Interviewer: The target is the organic hydroperoxide resistance protein OhrA, from Bacillales, and the binder is a designed miniprotein. What are the starting sequences?

Target: MSDILYTSTVTAVGGRERKVQSSDGVINLETVLPGSQREESEKATNPEQLFAAAYAACFDSALQIVASKEQVKFDSEVTANVGISEEDEGYRLAIHLQVKGNNIEKSQLEDFVQKANQIWPYSEEKRANMDFTIEVQ

Starting binder: DDEDEDEFDEELFKKFMSFLMDIFFEVFLDKDPTDEAIDSYSDKIVDFYRENGPKVKSPYERRFFANLAALFLAFLFALRRRIKFLKN

Modelled complex:
């Protein structure tokens, strides 16, 4: 088995190119500077978008683990909207998840969402620094 | 039934997710991270995966966790770029 699948590196290329690249080529994205108007014209990513992608993938996997334990198969879709705002005394994180399911009753999906959300509970200190909401569609 | 192994090792899944989310919150609560601090967070991710990655038996779980690490590393490097710009 190739060890390449278990070890990946990500390289930030500074200066003119402003990219993040993984060694396996799965990630090859341009990034923007703060306050830049290039984000709209350059189709570049930012830290909020990258975190949103990771969080959505994590939550979707948690949903499928919960469903598998109850021997339920369904098609899930998780959309994460992430914002980071800077305040005088620190940062505030906003995460809004939208969860859809096909081939599942809405009430059962709501139950799975609650169970998935408990897989890695946040401390009250961490919760105080974030706005976290989940909408089940 | 799918032969792609529907069963996750739930203990390892929780361990990986808890680790990555803890890293994210440590980075988020770090009000003034330096380049060295960002490098330290990325080193923690790489070291964690080198130690724990071989414990994941499912090829699909291994790929999932590897891709997730790449996303988190990309997040860290994009954030380092933003912080470096704001401090100048």
């Amino acid at each position: 088995m190739s060890d390449i699948l278990y070890t990946s590196t990500v390289t930030a290329v500074g200066g003119r190119e402003r990219k993040v690249q993984s060694s396996d080529g799965v990630i090859n994205l341009e990034t923007v500077l703060p306050g830049s108007q290039r984000e709209e014209s350059e189709k570049a990513t930012n830290p909020e978008q990258l975190f949103a992608a990771a969080y959505a993938a994590c939550f979707d996997s948690a949903l499928q683990i919960v469903a598998s334990k109850e021997q339920v198969k369904f098609d899930s879709e998780v959309t994460a909207n992430v914002g980071i705002s800077e305040e005088d005394e620190g940062y505030r994180l906003a995460i809004h998840l939208q969860v859809k399911g096909n081939n599942i009753e809405k009430s059962q999906l709501e139950d799975f969402v609650q169970k998935a959300n408990q897989i890695w509970p946040y401390s009250e200190e961490k919760r105080a620094n974030m706005d976290f909401t989940i909408e089940v569609q | 039934d799918d032969e792609d192994e529907d069963e996750f090792d739930e203990e390892l899944f929780k361990k990986f997710m808890s680790f990555l989310m803890d890293i994210f919150f440590e980075v988020f609560l770090d009000k003034d991270p330096t380049d060295e601090a960002i490098d330290s967070y990325s080193d923690k991710i790489v070291d964690f995966y080198r130690e724990n990655g071989p414990k994941v038996k499912s090829p699909y779980e291994r790929r999932f966790f590897a891709n997730l690490a790449a996303l988190f590393l990309a997040f860290l490097f994009a954030l380092r770029r933003r912080i470096k710009f704001l401090k100048n």

Designer: Every structure here is computed, and so is every outcome: we get a forecast of how binding changes, not a measurement of it.

Interviewer: The first mutant is L71M/R81K, with both mutations on the binder's helix 3. What do the old residues do?

Designer: L71 packs against the target's I27, A53 and A54. R81 packs on target R18 and hydrogen-bonds to T31 and to the backbone of V13. Computed binding goes down, so the start remains the incumbent. M71 keeps all of its predecessor's contacts, while K81 keeps only the hydrogen bond to T31. Lysine has fewer groups for hydrogen bonding than arginine, which may be the cost, though the two mutations aren't separated.

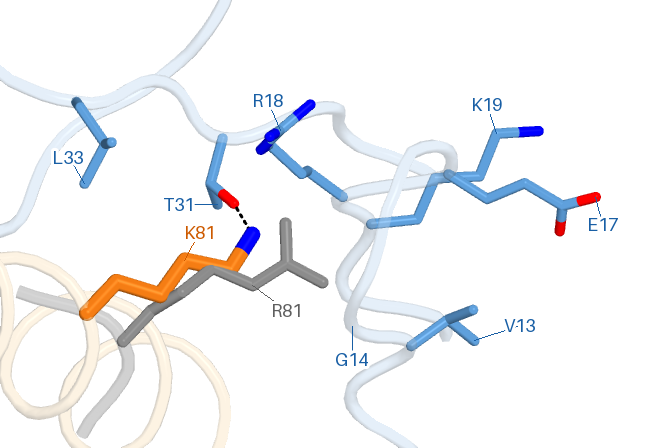
The binder mutation R81K, with the old side chain in gray, the new one in orange and target residues including V13, R18 and T31 in blue. In every panel, a dashed line is a polar contact in that particular model; the text follows the consensus of the predictions, so the two can differ.

Interviewer: Next is D22S/F25N, on helix 1. What is being replaced?

Designer: D22 forms a salt bridge with the target's K126, and F25 packs on Y122, K126 and M130. By the model, the mutant is about as likely to bind as the incumbent, which stays. S22 has no steady contact with the target, and N25 only grazes K126. Losing that much for no clear change suggests that this edge of the interface adds little to the predicted binding.

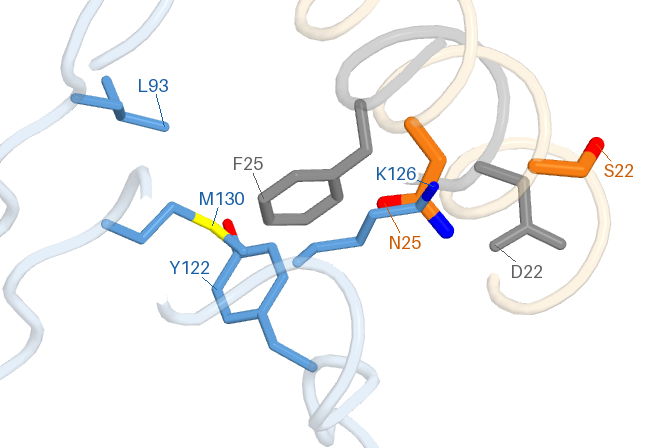
The binder mutations F25N and D22S beside target residues L93, Y122, K126 and M130.

Interviewer: Then M21F/L68I, one mutation on helix 1 and one on helix 3. What do M21 and L68 touch?

Designer: M21 packs on the target's Y55 and W120, and L68 on A54 and C58. This mutant outperforms the incumbent in silico and replaces it, so both mutations carry forward. F21 now reaches F51, Y55, C58 and W120, while I68 keeps only C58. An aromatic ring plausibly suits a pocket lined with aromatic residues, but the model never tests M21F without L68I.

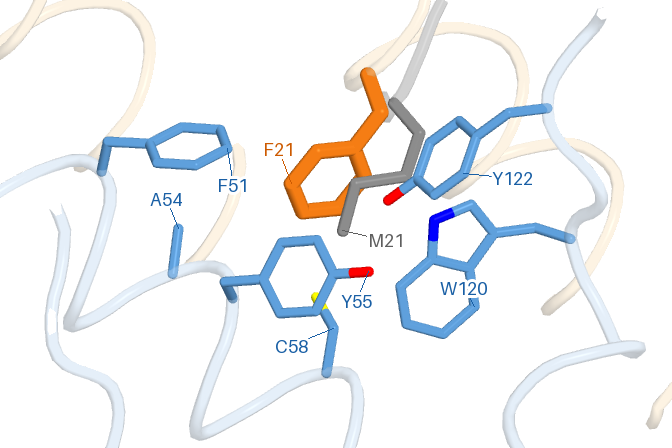
The binder mutation M21F among target residues F51, A54, Y55, C58, W120 and Y122.

Interviewer: On that new incumbent comes F24M/F28L/F77K. That is three phenylalanines replaced at once. Where are they?

Designer: F24 and F28 are on helix 1. The first packs on target F51 and L93, the second on I84, Y91, R92 and L93. F77, on helix 3, has only glancing contact with T11 and K19. The triple mutant is expected to be a stronger binder, and it becomes the incumbent. The pose shifts: M24 holds F51, L28 keeps I84, Y91 and L93, and the backbones of binder L28 and target Y91 hydrogen-bond. K77 has no steady contact. Perhaps the smaller side chains at 24 and 28 let the helix settle better, but the credit can't be divided among the three.

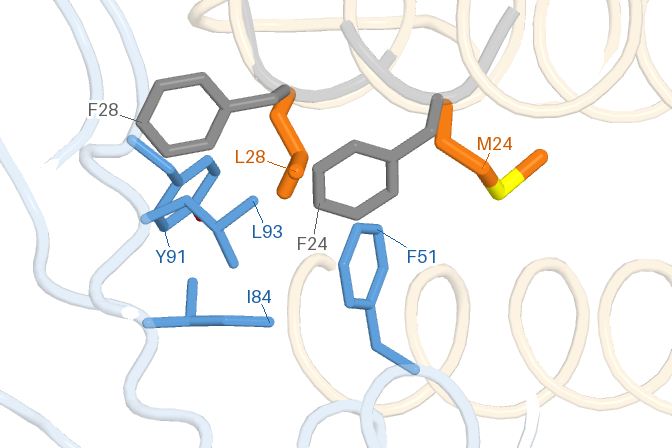
The binder mutations F28L and F24M near target residues F51, I84, Y91 and L93, with the old binder laid onto the new pose.

Interviewer: Now F13E/L86I. What does the incumbent have at those positions?

Designer: F13, on helix 1, is buried among the target's C58, S61, A62, I65, I119 and W120. L86, near the end of the binder, merely brushes Y91. The mutant is inferior by the score, and the incumbent stands. E13 hydrogen-bonds to S61 and still packs on I65, but its other contacts are gone; I86 remains marginal. A likely reason is that a charged side chain is poorly suited to a mostly greasy pocket.

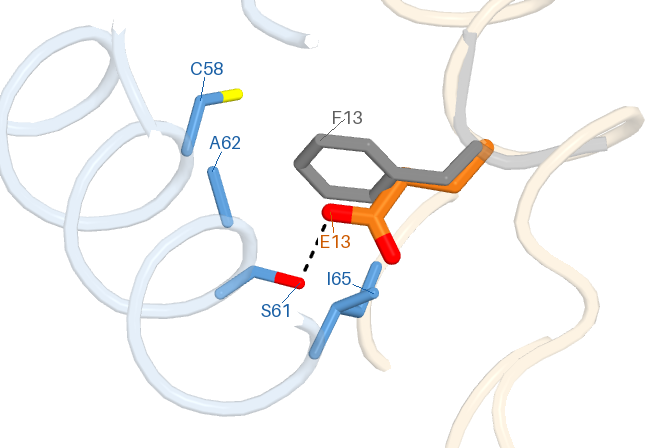
The binder mutation F13E beside target residues C58, S61, A62 and I65, with the old binder laid onto the new pose.

Interviewer: L71Y/A78R puts two larger side chains on helix 3. What do L71 and A78 rest against?

Designer: L71 packs on the target's A53 and A54, and A78 on P47. The mutant is less likely to bind, by the model, so neither mutation is kept. Yet the contacts multiply. Y71 touches I27, L29, L50, A53 and A54, while R78 packs on E42, K43, P47 and L50 and hydrogen-bonds to the backbone of E42, K43 and T45. The contact list doesn't explain the drop; crowding from the added bulk is one possibility.

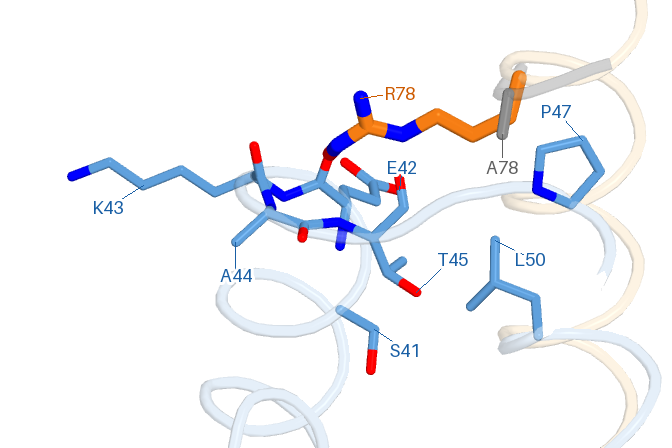
The binder mutation A78R with target residues S41, E42, K43, A44, T45, P47 and L50.

Interviewer: The next mutant is K14I/F75V. What roles do K14 and F75 have?

Designer: K14, on helix 1, packs on the target's I119. F75, on helix 3, packs on P47, F51 and I84. Computed binding holds level, and the incumbent stays. I14 still rests on I119, and V75 trades I84 for L50 while keeping P47 and F51. Both positions keep a greasy contact with the target, which may be why the prediction hardly moves.

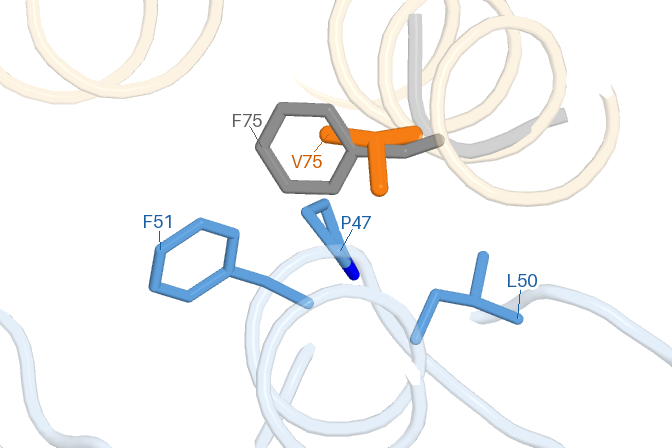
The binder mutation F75V at target residues P47, L50 and F51, with the old binder laid onto the new pose.

Interviewer: M24W/K77N returns to two positions that have already changed. What do M24 and K77 contribute now?

Designer: M24 packs on the target's F51, and K77 has no steady contact. The mutant underperforms in silico, so M24 and K77 remain. W24 touches both F51 and A54, N77 touches nothing steadily, the pose shifts, and binder F72 loses its contact with A54. Tryptophan may simply be too bulky here, although K77N comes along with it.

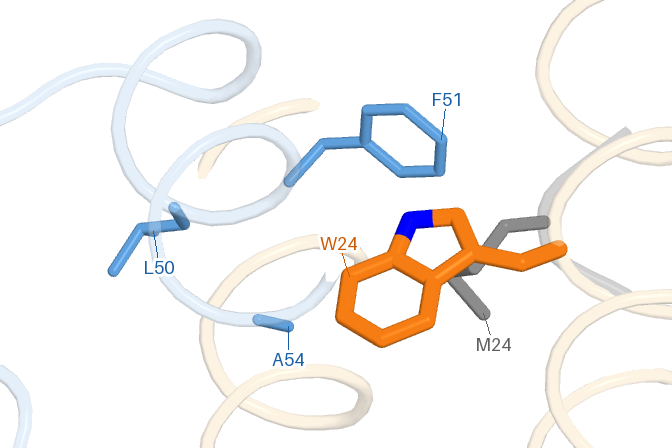
The binder mutation M24W near target residues L50, F51 and A54, with the old binder laid onto the new pose.

Interviewer: What about E3W/R81Q?

Designer: E3 sits in the loop ahead of helix 1 and scarcely meets the target's K73. R81, on helix 3, has no steady contact in the incumbent's pose. By the score the mutant is neither superior nor inferior, and the incumbent stays. W3 finds no steady partner, while Q81 hydrogen-bonds to T31. Since neither original residue is doing much at the interface, there is probably little to lose.

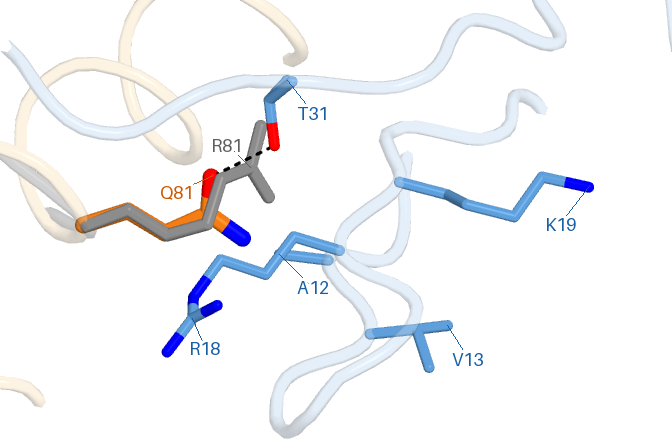
The binder mutation R81Q by target residues A12, V13, R18, K19 and T31, with the old binder laid onto the new pose.

Interviewer: E10D/R82N alters two charged residues. What are they paired with?

Designer: E10, on helix 1, forms a salt bridge with the target's K69 and packs on K69 and I65. R82, on helix 3, pairs with E48 and packs on P47. Computed binding goes down sharply, and the incumbent is unchanged. D10 keeps its salt bridge but loses I65. N82 packs on P34 and has no salt bridge. The pose shifts too, and binder F13 gives up C58 and W120. Asparagine carries no charge to pair with E48, which may be part of the loss, but E10D could also contribute.

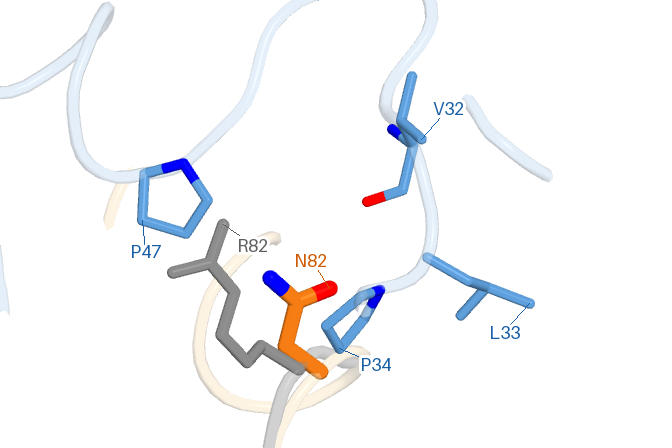
The binder mutation R82N alongside target residues V32, L33, P34 and P47, with the old binder laid onto the new pose.

Interviewer: F25I/L71I swaps two greasy residues for isoleucine. What are they holding?

Designer: F25 packs on the target's Y122, K126 and M130, and L71 on A53 and A54. The model sees no clear difference in binding, so the incumbent keeps its place. I25 retains its three contacts and adds F51, while I71 moves to L50. Isoleucine is still greasy and no larger than what it replaces, which plausibly keeps the result level.

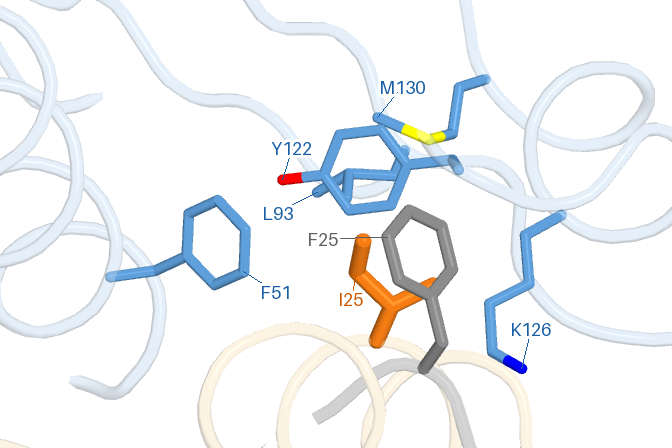
The binder mutation F25I among target residues F51, L93, Y122, K126 and M130.

Interviewer: I68F/L71F/A74K makes three changes along helix 3. What do the old residues touch?

Designer: I68 packs on the target's C58, L71 on A53 and A54, and A74 on L50. The triple mutant is expected to be a much weaker binder, and none of it is kept. F68 touches A54 and C58, F71 spreads over L29, L33, L50 and A53, and K74 has no steady contact. The pose also shifts. Two added rings may be more bulk than this close-packed helix can take, but the lysine isn't ruled out as a cause.

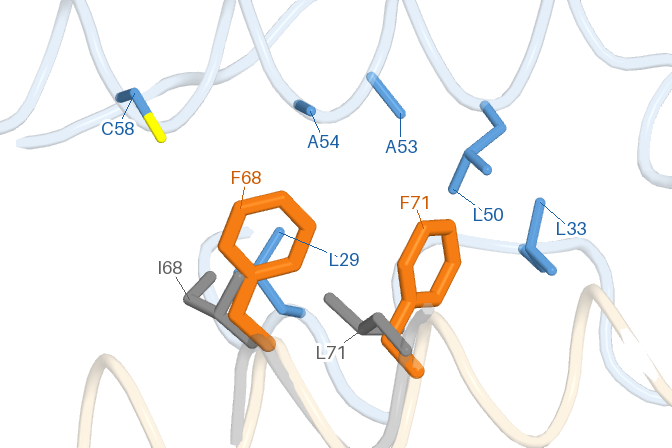
The binder mutations L71F and I68F with target residues L29, L33, L50, A53, A54 and C58, with the old binder laid onto the new pose.

Interviewer: Then L29E/R82L. What do these two do beforehand?

Designer: L29, on helix 1, packs on the target's N129. R82 packs on P47 and has its salt bridge with E48. The mutant is inferior by the score, and the incumbent stays. E29 gains a salt bridge with K126, while L82 packs on P34 and P47 but can't pair with E48. Losing that charge pairing may outweigh the new one, though the mutations are not tested apart.

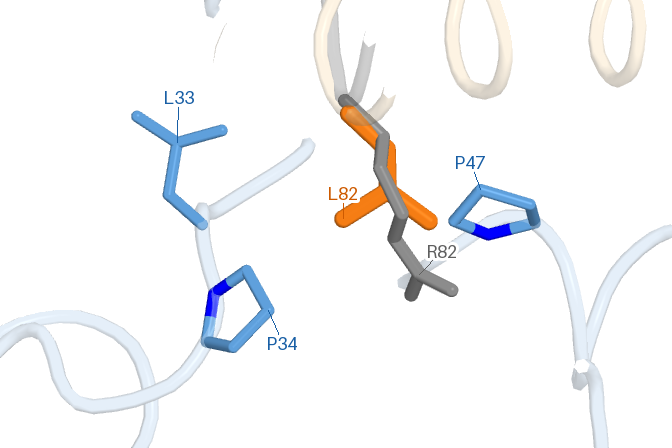
The binder mutation R82L at target residues L33, P34 and P47, with the old binder laid onto the new pose.

Interviewer: F72A/L79K is next, both on helix 3. What do F72 and L79 touch?

Designer: F72 packs on the target's A54, and L79 has only a passing contact with P47. The double mutant is more likely to bind, by the model, and becomes the incumbent with both mutations. A72 touches nothing steadily, and K79 packs on P47. The pose shifts, with binder F21 and M24 now both on A54. Removing a large ring at 72 may make room for them, but L79K could share the credit.

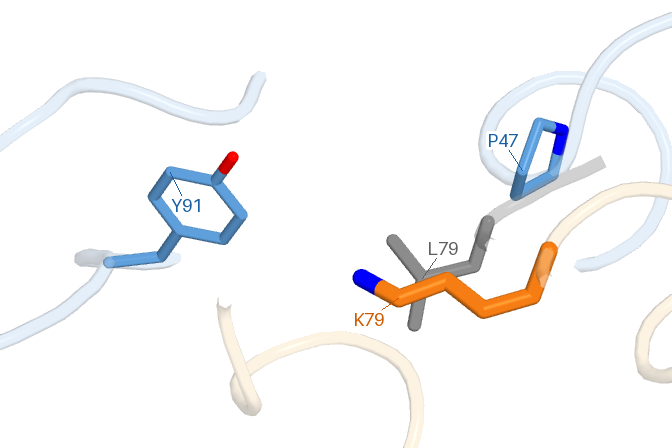
The binder mutation L79K beside target residues P47 and Y91.

Interviewer: On this incumbent, F8M/K31L changes two loop residues. What do F8 and K31 do?

Designer: F8 packs on the target's S61 and I65. K31 packs on E86, G90 and Y91, forms a salt bridge with E86 and hydrogen-bonds to the backbone of E87. Computed binding goes down, so F8 and K31 stay. M8 keeps only I65, and L31 only Y91. Leucine can't answer the acidic charge here, a plausible cause, with F8M as a possible second one.

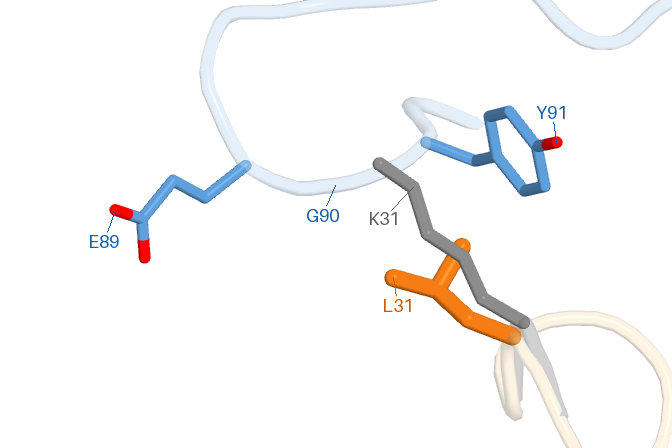
The binder mutation K31L near target residues E89, G90 and Y91, with the old binder laid onto the new pose.

Interviewer: And M17P/Y60A?

Designer: M17, on helix 1, packs on the target's C58 and W120. Y60, on helix 3, packs on R18 and hydrogen-bonds to it. Predicted binding is essentially unchanged, so the incumbent stays. P17 keeps both contacts, and A60 has none. The contact with R18 therefore seems to be worth little in the model.

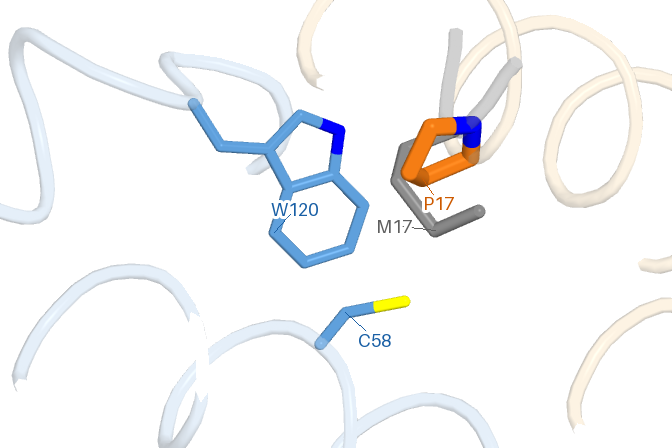
The binder mutation M17P with target residues C58 and W120.

Interviewer: That is the last mutant. Which design finishes as the best?

Designer: The incumbent from F72A/L79K. It carries M21F, L68I, F24M, F28L, F77K, F72A and L79K, and is expected to be a far stronger binder than the start.

Final binder: DDEDEDEFDEELFKKFMSFLFDIMFEVLLDKDPTDEAIDSYSDKIVDFYRENGPKVKSPYERRFFANIAALALAFLKAKRRRIKFLKN

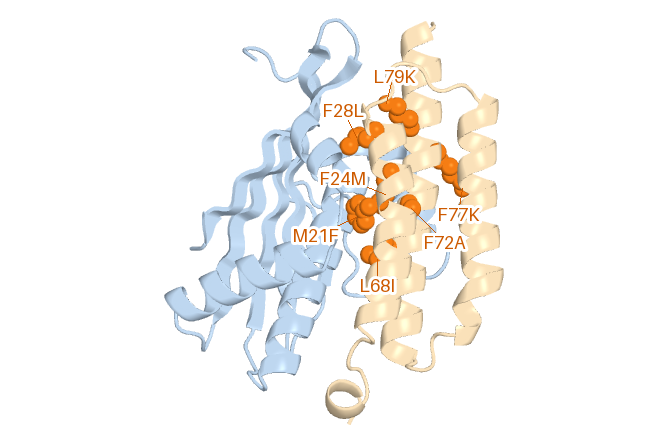
The whole final complex, with the target in pale blue, the binder in pale orange and the side chains that differ from the start as orange spheres.

Interviewer: So what does this target want from a binder?

Designer: The predictions favor a greasy face on two helices with charges around it. On helix 1, F13 and F21 fill the pocket around the target's C58 and W120, and M24 and L28 cover F51 and its neighbors. Position 13 calls for a greasy side chain, since the mutant with glutamate scores worse. Position 21 appears to suit an aromatic one, and 24 a slim, flexible one, as the mutants replacing phenylalanine with methionine and methionine with tryptophan both suggest.

On helix 3, position 71 faces A53 and A54. Isoleucine is tolerated there, whereas the mutants with tyrosine or phenylalanine lose ground. Position 75 accepts valine as well as phenylalanine.

Around the rim, the model favors keeping K31 opposite E86 and R82 opposite E48. Both mutants that neutralize R82 do worse, though each carries a second mutation. E10 faces K69, but its own worth isn't isolated. Positions 22 and 25 look more forgiving.

What to avoid, then, is charge in the greasy pocket, extra bulk on the tightly packed helices, and the loss of charges that have a partner. More contacts alone are no guide: L71Y/A78R gains many and still scores worse. Most mutations arrive in company, so these are leanings, not rules.